Biochemist: The site is awkward because it mixes characters. Helices offer greasy side chains and a tryptophan, but arginines and glutamates are threaded between them, and a proline-rich loop borders the patch. A binder has to cover the grease without stranding those charges. The target is a DNA binding HTH domain-containing protein from Planctomycetota, and the binder is an 84-residue minibinder.

Target sequence: MHHNEPNLPTTTHEGLDLPDVPAEHSPLPRAAWQQGLEQEVLWLLTQKVSSIREEIYDRVDEILLRTTLEATGGNISQASHRLGISRPTLRSRLRQLKIEMPTS

Starting binder sequence: SVEEQSEALAAEAYRRARNAEEFRRLFYAATLELGTRILRRSSSERAIRQVELALIIFIGFVAYGRGLFAERDRRARRSGRRPQ

A model of the two together, with the target as the first chain:
């Protein structure tokens, strides 16, 4: 979460439904996540972040690493293998993102 | 598909949430559960990419949902049909 202001004139007209939307009562149309992603990238362009690419990837990695550790029962060796990175790289990334490590 | 599952999770979280922060929290938890299930059911490299897609979708829906809740609050204040 990078201090997005929830302030803005949203795309407002996205209140409701594309006809084949999976949501029963929800105004989350099929393309809504793509529109949201575009809004987030445009917002980041107005911010003084050093790298938009790194900002997005850090958010993805935080969740991906947590999910992979959960799926492998906290097994660092299995997680690193599934992720296609070395164990030292995984440990360094976990530390950088402040993700709680399994016991050493 | 992962896209369809993520959309359904977002829709349910939106229905239950009273504000954008609660929406993000509920949807985050659901997305983690989905990702964990994907990775436990398959050891393929494709499973990692499916989880990555779910996470991109999560980021997008959270941003979109912030706008929906903001507009909903703005309409409620203007309509006068709801107590302040």
């Amino acid at each position: 979460m990078h201090h997005n202001e929830p302030n803005l004139p949203t795309t407002t007209h996205e209140g409701l439904d594309l006809p084949d939307v999976p949501a029963e009562h929800s105004p989350l149309p099929r393309a809504a996540w793509q529109q949201g992603l575009e809004q987030e990238v445009l917002w980041l362009l107005t911010q003084k972040v050093s790298s938009i690419r790194e900002e997005i990837y850090d958010r993805v990695d935080e969740i991906l690493l947590r999910t992979t550790l959960e799926a492998t029962g906290g097994n660092i060796s299995q997680a690193s293998h599934r992720l296609g990175i070395s164990r030292p790289t995984l440990r360094s990334r976990l530390r950088q993102l402040k993700i709680e490590m399994p016991t050493s | 598909s992962v896209e369809e599952q993520s959309e359904a999770l977002a829709a349910e979280a939106y229905r239950r949430a009273r504000n954008a922060e609660e929406f993000r929290r509920l949807f985050y938890a659901a997305t983690l559960e989905l990702g964990t299930r994907i990775l436990r059911r398959s050891s393929s490299e494709r499973a990692i990419r499916q989880v990555e897609l779910a996470l991109i979708i999560f980021i997008g829906f959270v941003a979109y949902g912030r706008g929906l809740f903001a507009e909903r609050d703005r309409r409620a204040r203007r309509s006068g049909r709801r107590p302040q």

How does the starting design sit, and how is it judged?

Structural biologist: Both the structures and the verdicts on binding here are computed from predicted complexes; nothing has been measured. In the starting model, the binder's helix 3 does most of the work. Its F61 and Y64 meet the target's L28 and A32, I57 and F61 meet W33, and L55 lies against V60, I63 and L64. Helix 2 adds L39 against T67, T68 and A71, plus R40 paired with the acidic E70. Helix 1 contributes Y14, beside P27 and L28.

Biochemist: Start with that helix 1 tyrosine. What does Y14K do?

Structural biologist: The candidate is about as likely to bind as the starting design, by the model, so the starting design remains the working design. Y14 rests on the target's P27 and L28, while K14 holds no lasting contact. Perhaps that aromatic contact, at the loop, contributes little to the predicted binding.

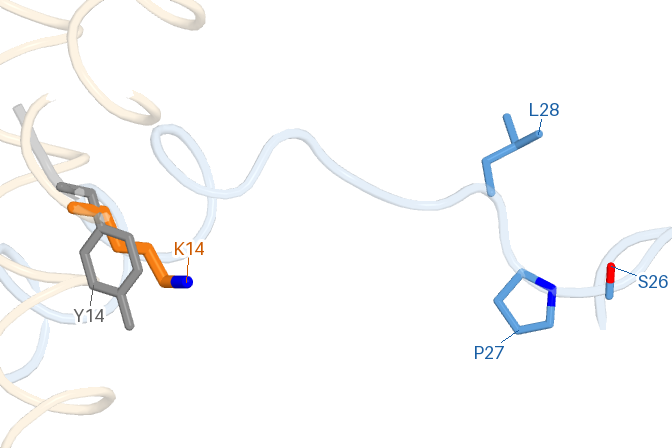
Y14K in close-up, with the old side chain in gray, the new one in orange and the target's S26, P27 and L28 in blue. These views use one predicted model apiece and draw its polar contacts as dashes; only those that persist from model to model count as bonds in the text.

Biochemist: Now the far end of helix 3: L68W?

Structural biologist: This one is less likely to bind, by the model, and it is not carried forward. L68 only grazes the target's P27 and L28, whereas W68 lies against V21, P22 and L28. Elsewhere, the binder's Y64 trades P29 for G36, and R40 loses its salt bridge with E70. The bulky tryptophan may gain its own contacts at its neighbours' expense.

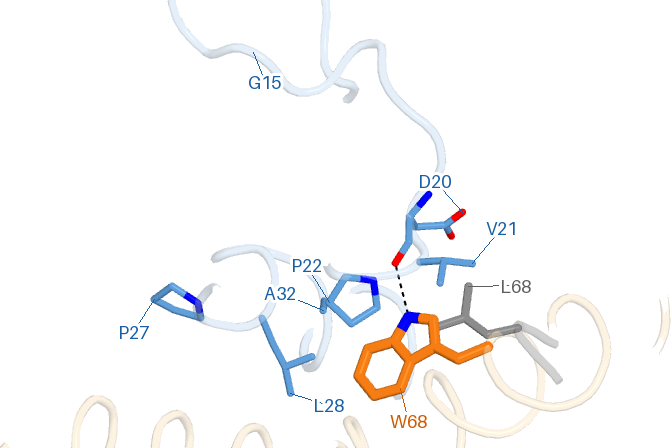
L68W beside the target's V21, P22, P27 and L28.

Biochemist: Next is a pair, N19D/L39V, one in a loop and one in helix 2.

Structural biologist: The modelled interaction gets weaker, and the working design is unchanged. Residue 19 has no lasting target contact before or after. L39 covers the target's T67, T68 and A71; V39 keeps only A71, along with the hydrogen bond from its backbone to R82. The R40–E70 salt bridge also goes. A shorter side chain covering less surface would fit the result, but the pair was scored together.

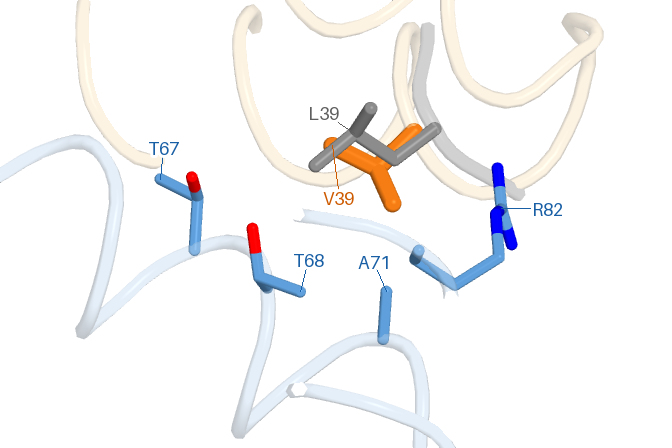
L39V with the target's T67, T68, A71 and R82.

Biochemist: Staying in helix 2, what about L32A/G35S?

Structural biologist: The prediction hardly moves, and the working design stays put. L32 skims the target's I63 and T67, and A32 skims only T67; residue 35 touches T67 lightly in both versions. More is lost nearby, where T36 comes away from E70 and A71 and R40 gives up its salt bridge with E70. The contacts don't show why those losses cost nothing.

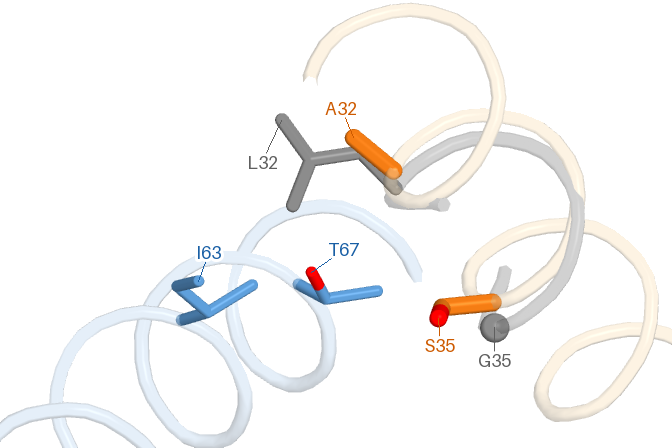
L32A/G35S near the target's I63 and T67.

Biochemist: And E71Q, in helix 3?

Structural biologist: It comes out level with the working design in predicted binding, so nothing is carried forward. E71 has no lasting contact, while Q71 hydrogen-bonds to the target's D20. A neutral amide can sit beside an acid without the repulsion a glutamate would bring, which may explain the new bond. Meanwhile the salt bridge from R40 to E70 disappears.

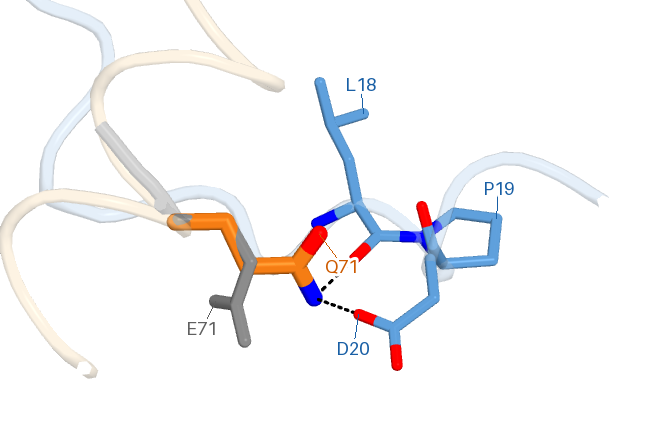
E71Q with the target's L18, P19 and D20, the old binder laid onto the new pose.

Biochemist: Suppose that arginine itself is replaced: R40W/I59S, in helices 2 and 3.

Structural biologist: The candidate is much less likely to bind, by the model, and is dropped. In the working design, R40 forms a salt bridge with the target's E70, hydrogen-bonds to that residue's backbone and lies along A71. I59 rests on R59. With both edits, the model can no longer place the binder reliably, so the new contacts can't be read. Losing the positive charge beside E70 may contribute, but I59S could be equally to blame.

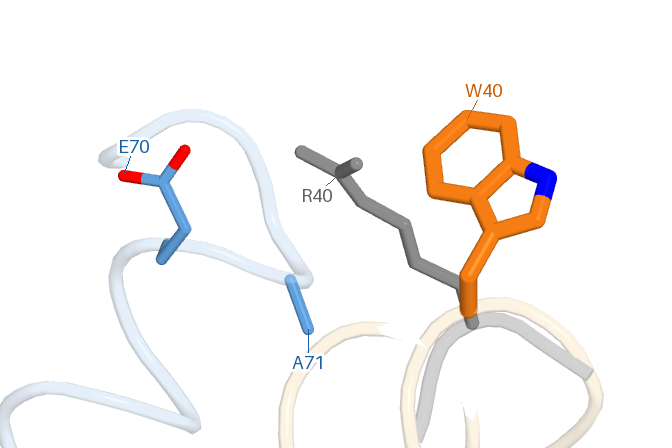
R40W near the target's E70 and A71, the variant laid onto the earlier design's pose.

Biochemist: Back to helix 1, with A11E.

Structural biologist: No real change in predicted binding, and the working design is kept. A11 lightly touches the target's S26 and L28, and the longer E11 lies against L28. T36 loses its contact with E70. The extra reach at position 11 may simply be offset by that loss.

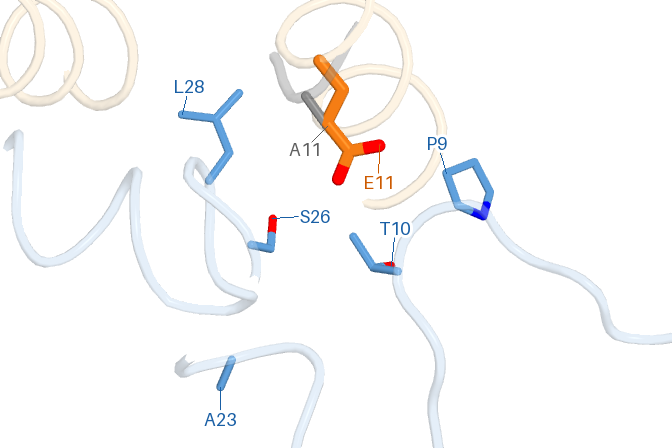
A11E with the target's P9, T10, A23, S26 and L28.

Biochemist: Here is a triple that brings in aromatics: L39W/S43Y/I59Y.

Structural biologist: Predicted binding falls sharply, and the working design survives untouched. L39 had covered T67, T68 and A71 on the target, S43 had brushed R82, and I59 had rested on R59. After the edits there is no dependable placement to compare. Three larger side chains may be more than this closely fitted surface can take, though nothing separates their effects.

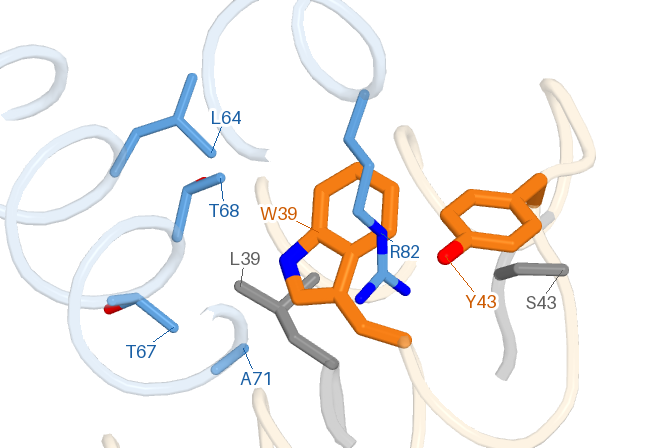
L39W/S43Y with the target's L64, T67, T68, A71 and R82.

Biochemist: Another triple, A11R/T36V/S43G, spread over helix 1, helix 2 and a loop?

Structural biologist: This candidate is more likely to bind, by the model, and becomes the working design. R11 rests on the target's L28 and hydrogen-bonds to its backbone. V36 keeps T36's contacts with E70 and A71 and adds T67; G43 still just brushes R82. The binder also shifts, bringing F23 onto L28 and L68 onto P27 and L28, while the R40–E70 salt bridge is lost. The longer, polar arginine may help hold the loop, but the three edits share the credit.

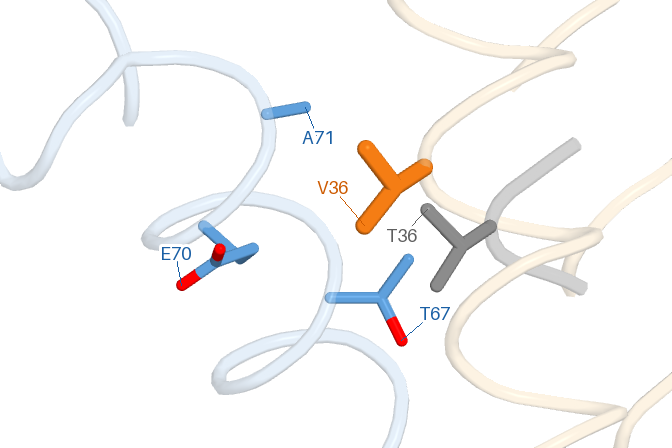
T36V with the target's T67, E70 and A71.

Biochemist: From that new base, V36L/L68M?

Structural biologist: The modelled interaction becomes far weaker, so the A11R/T36V/S43G design stays in place. L36 touches the same T67, E70 and A71 as V36, and M68 keeps L28 but loses P27. Further off, E7 leaves the target's R30, and R40 loses both its hydrogen bond to E70's backbone and its contact with A71. The local contacts at 36 and 68 don't account for so large a drop.

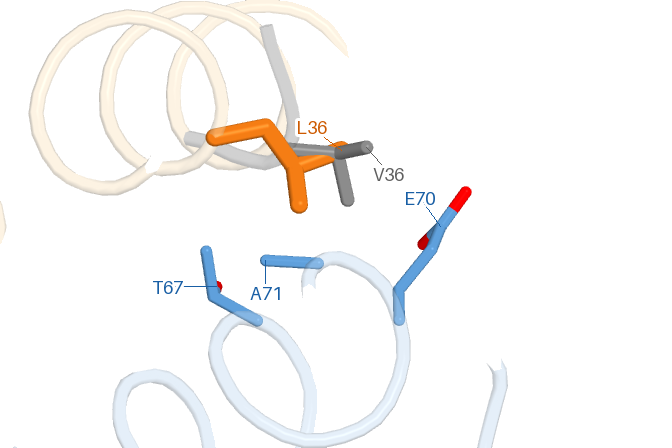
V36L with the target's T67, E70 and A71.

Biochemist: What of E7R/Y64G, in helices 1 and 3?

Structural biologist: Much less likely to bind, according to the model, and not adopted. E7 sits against the target's R30, and Y64 covers L28, A32 and Q35. With both edits, the binder's position becomes unreliable. Arginine at 7 would set like charges near each other, a plausible source of trouble, but the loss of the tyrosine ring can't be separated from it.

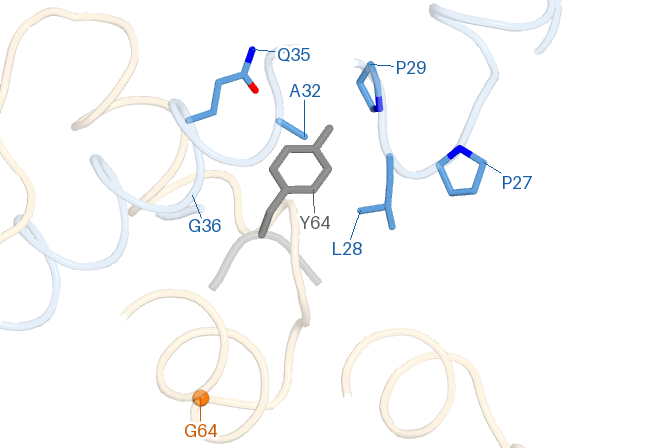
Y64G near the target's L28, A32, Q35 and G36, the variant laid onto the earlier design's pose.

Biochemist: Position 40 again, this time as R40L/A47S.

Structural biologist: Predicted binding weakens, and the working design holds. R40 now hydrogen-bonds to the backbone of the target's E70 and A71 and lies along A71; L40 keeps only the contact with A71. A47's faint touch on R82 vanishes with serine. V36 also loses E70, and L39 loses A71. Leucine can't replace arginine's hydrogen bonds, which may be the main cost, though A47S came along with it.

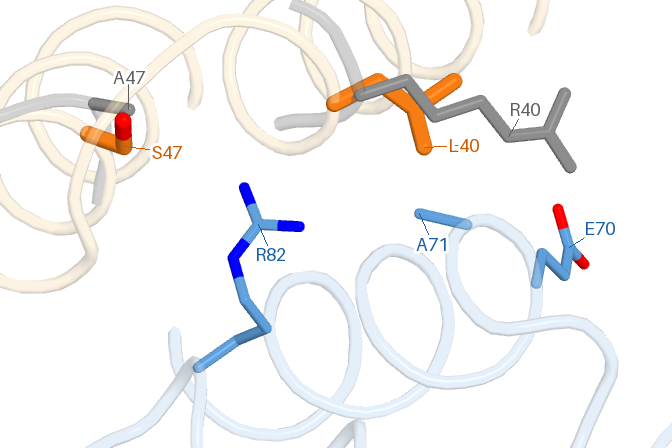
R40L/A47S with the target's E70, A71 and R82.

Biochemist: Then E7D/A63L/R74M?

Structural biologist: A large drop in predicted binding, and no change to the working design. D7 has only a faint touch on the target's R30, L63 adds E40 to A63's contact with G36, and residue 74 has no lasting contact either way. The pose moves: I48 gains L83 and I56 gains W33, but E3 loses its hydrogen bond to W33, V36 loses E70 and L39 loses A71. A larger side chain against G36 may push the helices apart, though the three edits can't be untangled.

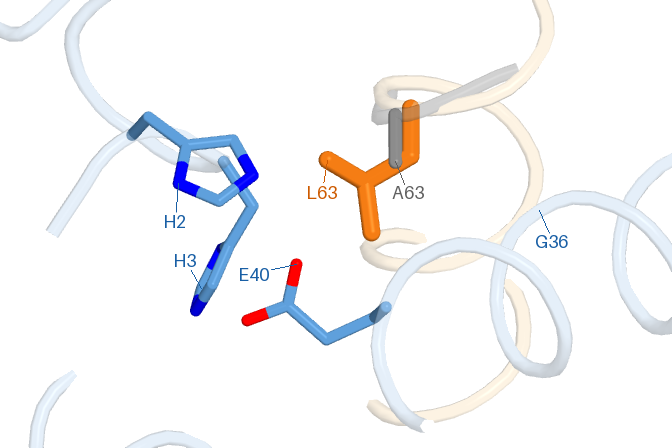
A63L with the target's G36 and E40, the old binder laid onto the new pose.

Biochemist: And R11L/V51K/I57F?

Structural biologist: Far less likely to bind, by the model, so R11, V51 and I57 all stay. R11 hydrogen-bonds to the backbone of the target's L28, V51 rests on L64, and I57 rests on W33. The edited binder has no trustworthy placement. Lysine at 51 would put a charge against a greasy leucine, a possible cause among three.

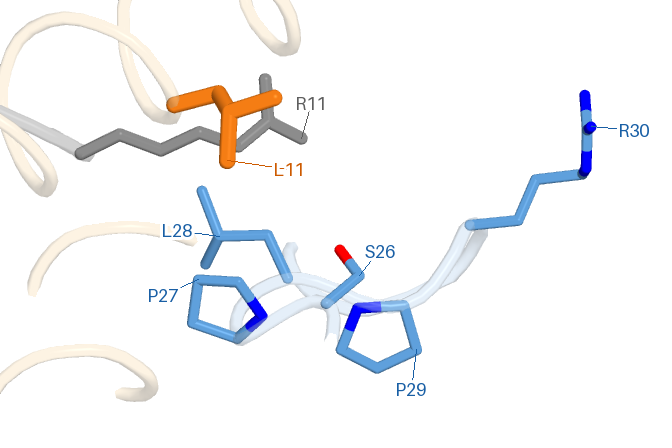
R11L with the target's S26, P27, L28, P29 and R30.

Biochemist: Now a single edit in the middle of helix 3, F61Q.

Structural biologist: The modelled interaction gets stronger, and F61Q joins the working design. F61 spreads over the target's L28, A32 and W33, while Q61 keeps only W33. In return, E7 hydrogen-bonds to the backbone of A31 and reaches W33, and Y64 gains G36. The slimmer, polar glutamine may give those neighbours room. As the only edit, it accounts for the predicted gain.

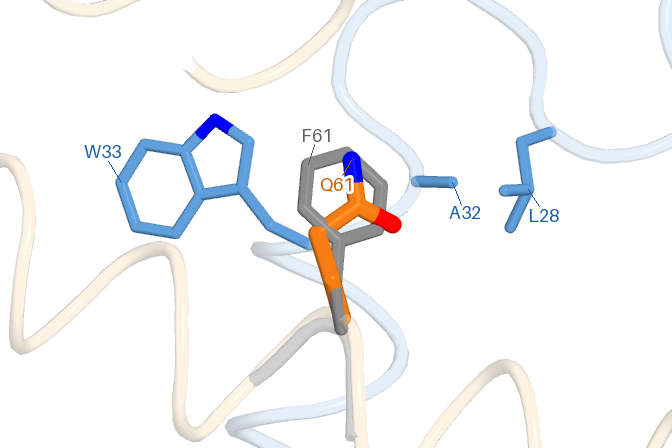
F61Q with the target's L28, A32 and W33, the old binder laid onto the new pose.

Biochemist: L39V returns, now with a helix 3 partner: L39V/L55G.

Structural biologist: More likely to bind, by the model, and both edits are carried forward. V39 gives up T67 and T68 but keeps A71 and the backbone hydrogen bond to R82. L55 had rested on the target's V60, I63 and L64; G55 only skims V60 and I63. Y28 now hydrogen-bonds to E62 and R66, and T31 reaches I63, while I48 leaves R82. Trimming bulk may let helix 2 settle closer, but which edit matters is unresolved.

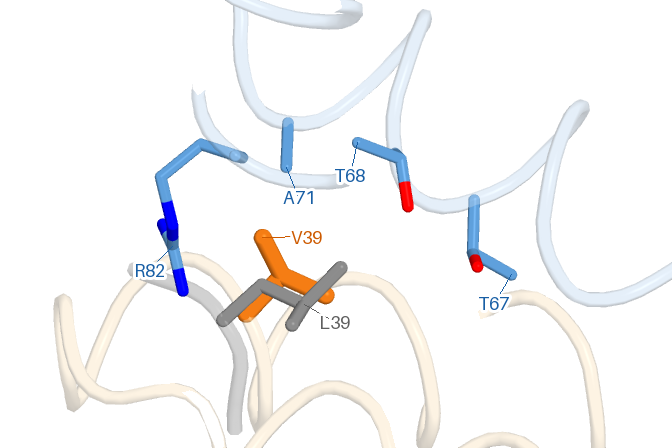
L39V with the target's T67, T68, A71 and R82.

Biochemist: What does A10K do, over on helix 1?

Structural biologist: Predicted binding is essentially unchanged, and the working design keeps A10. That alanine only grazes the target's L28, and K10 finds nothing lasting. E7 loses A31 and W33, and R11 loses its hydrogen bond to L28's backbone. Why those losses don't lower the prediction isn't clear from the contacts.

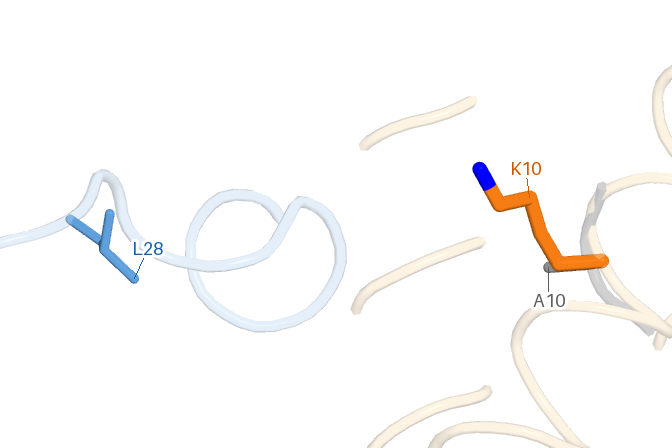
A10K beside the target's L28.

Biochemist: And Y28E/T31V/I59V?

Structural biologist: Level with the working design by the model, so it isn't adopted. E28 forms a salt bridge with the target's R66 but sits near the like-charged E62, two effects that may cancel. V31 keeps I63, and V59 keeps R59 while losing E40. Elsewhere I48 regains R82, V51 gains T67 and I56 gains V60, whereas E52 loses V60.

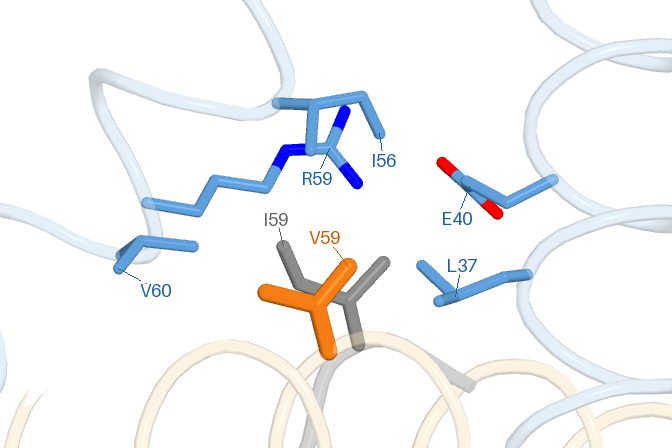
I59V with the target's L37, E40, I56, R59 and V60.

Biochemist: So which design stands at the end?

Structural biologist: The one reached with L39V/L55G. It carries A11R, T36V, S43G, F61Q, L39V and L55G, and the model rates it far more likely to bind than the starting design.

Final binder sequence: SVEEQSEALAREAYRRARNAEEFRRLFYAATLELGVRIVRRSGSERAIRQVELAGIIFIGQVAYGRGLFAERDRRARRSGRRPQ

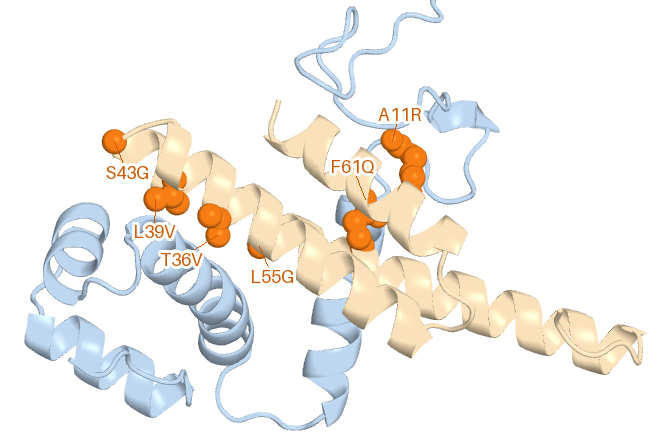
The whole final complex, with the target in pale blue, the binder in pale orange and the side chains that differ from the start as orange spheres.

Biochemist: What does this target want from a binder?

Structural biologist: Along the loop around the target's L28, the predictions favor a long side chain at 11 that can also hydrogen-bond. Arginine arrived in an improved group, while glutamate, tried earlier, was neutral. Leucine suits 68; tryptophan there lowered the prediction by itself. Near W33, glutamine at 61 is the clearest lesson, because it was tested alone and beat phenylalanine despite touching less.

Biochemist: And the helix 2 side?

Structural biologist: Arginine at 40 looks worth keeping beside E70 and A71, since both groups that replaced it fell. Its salt bridge seems less essential, as it was absent from several candidates that held level or improved. Valine at 36 came with a gain, and valine at 39 did so only alongside L55G, having fallen earlier with N19D. So small, greasy residues look suitable there, but their separate effects are unknown.

Biochemist: What should be avoided?

Structural biologist: The predictions disfavor crowding and misplaced charge, with some doubt about each culprit. Keep 63 small against G36, 51 greasy against L64, and 59 greasy, where valine was tolerated but serine and tyrosine appeared only in failing groups. Keep glutamate at 7 near R30 and tyrosine at 64 over L28, A32 and Q35; their replacements also failed only in company. Positions 10, 14 and 71 tolerated single edits, so they offer freedom more than leverage. Above all, more contact isn't automatically better: on this surface, a side chain that leaves room for its neighbours can be predicted to do more than a larger one.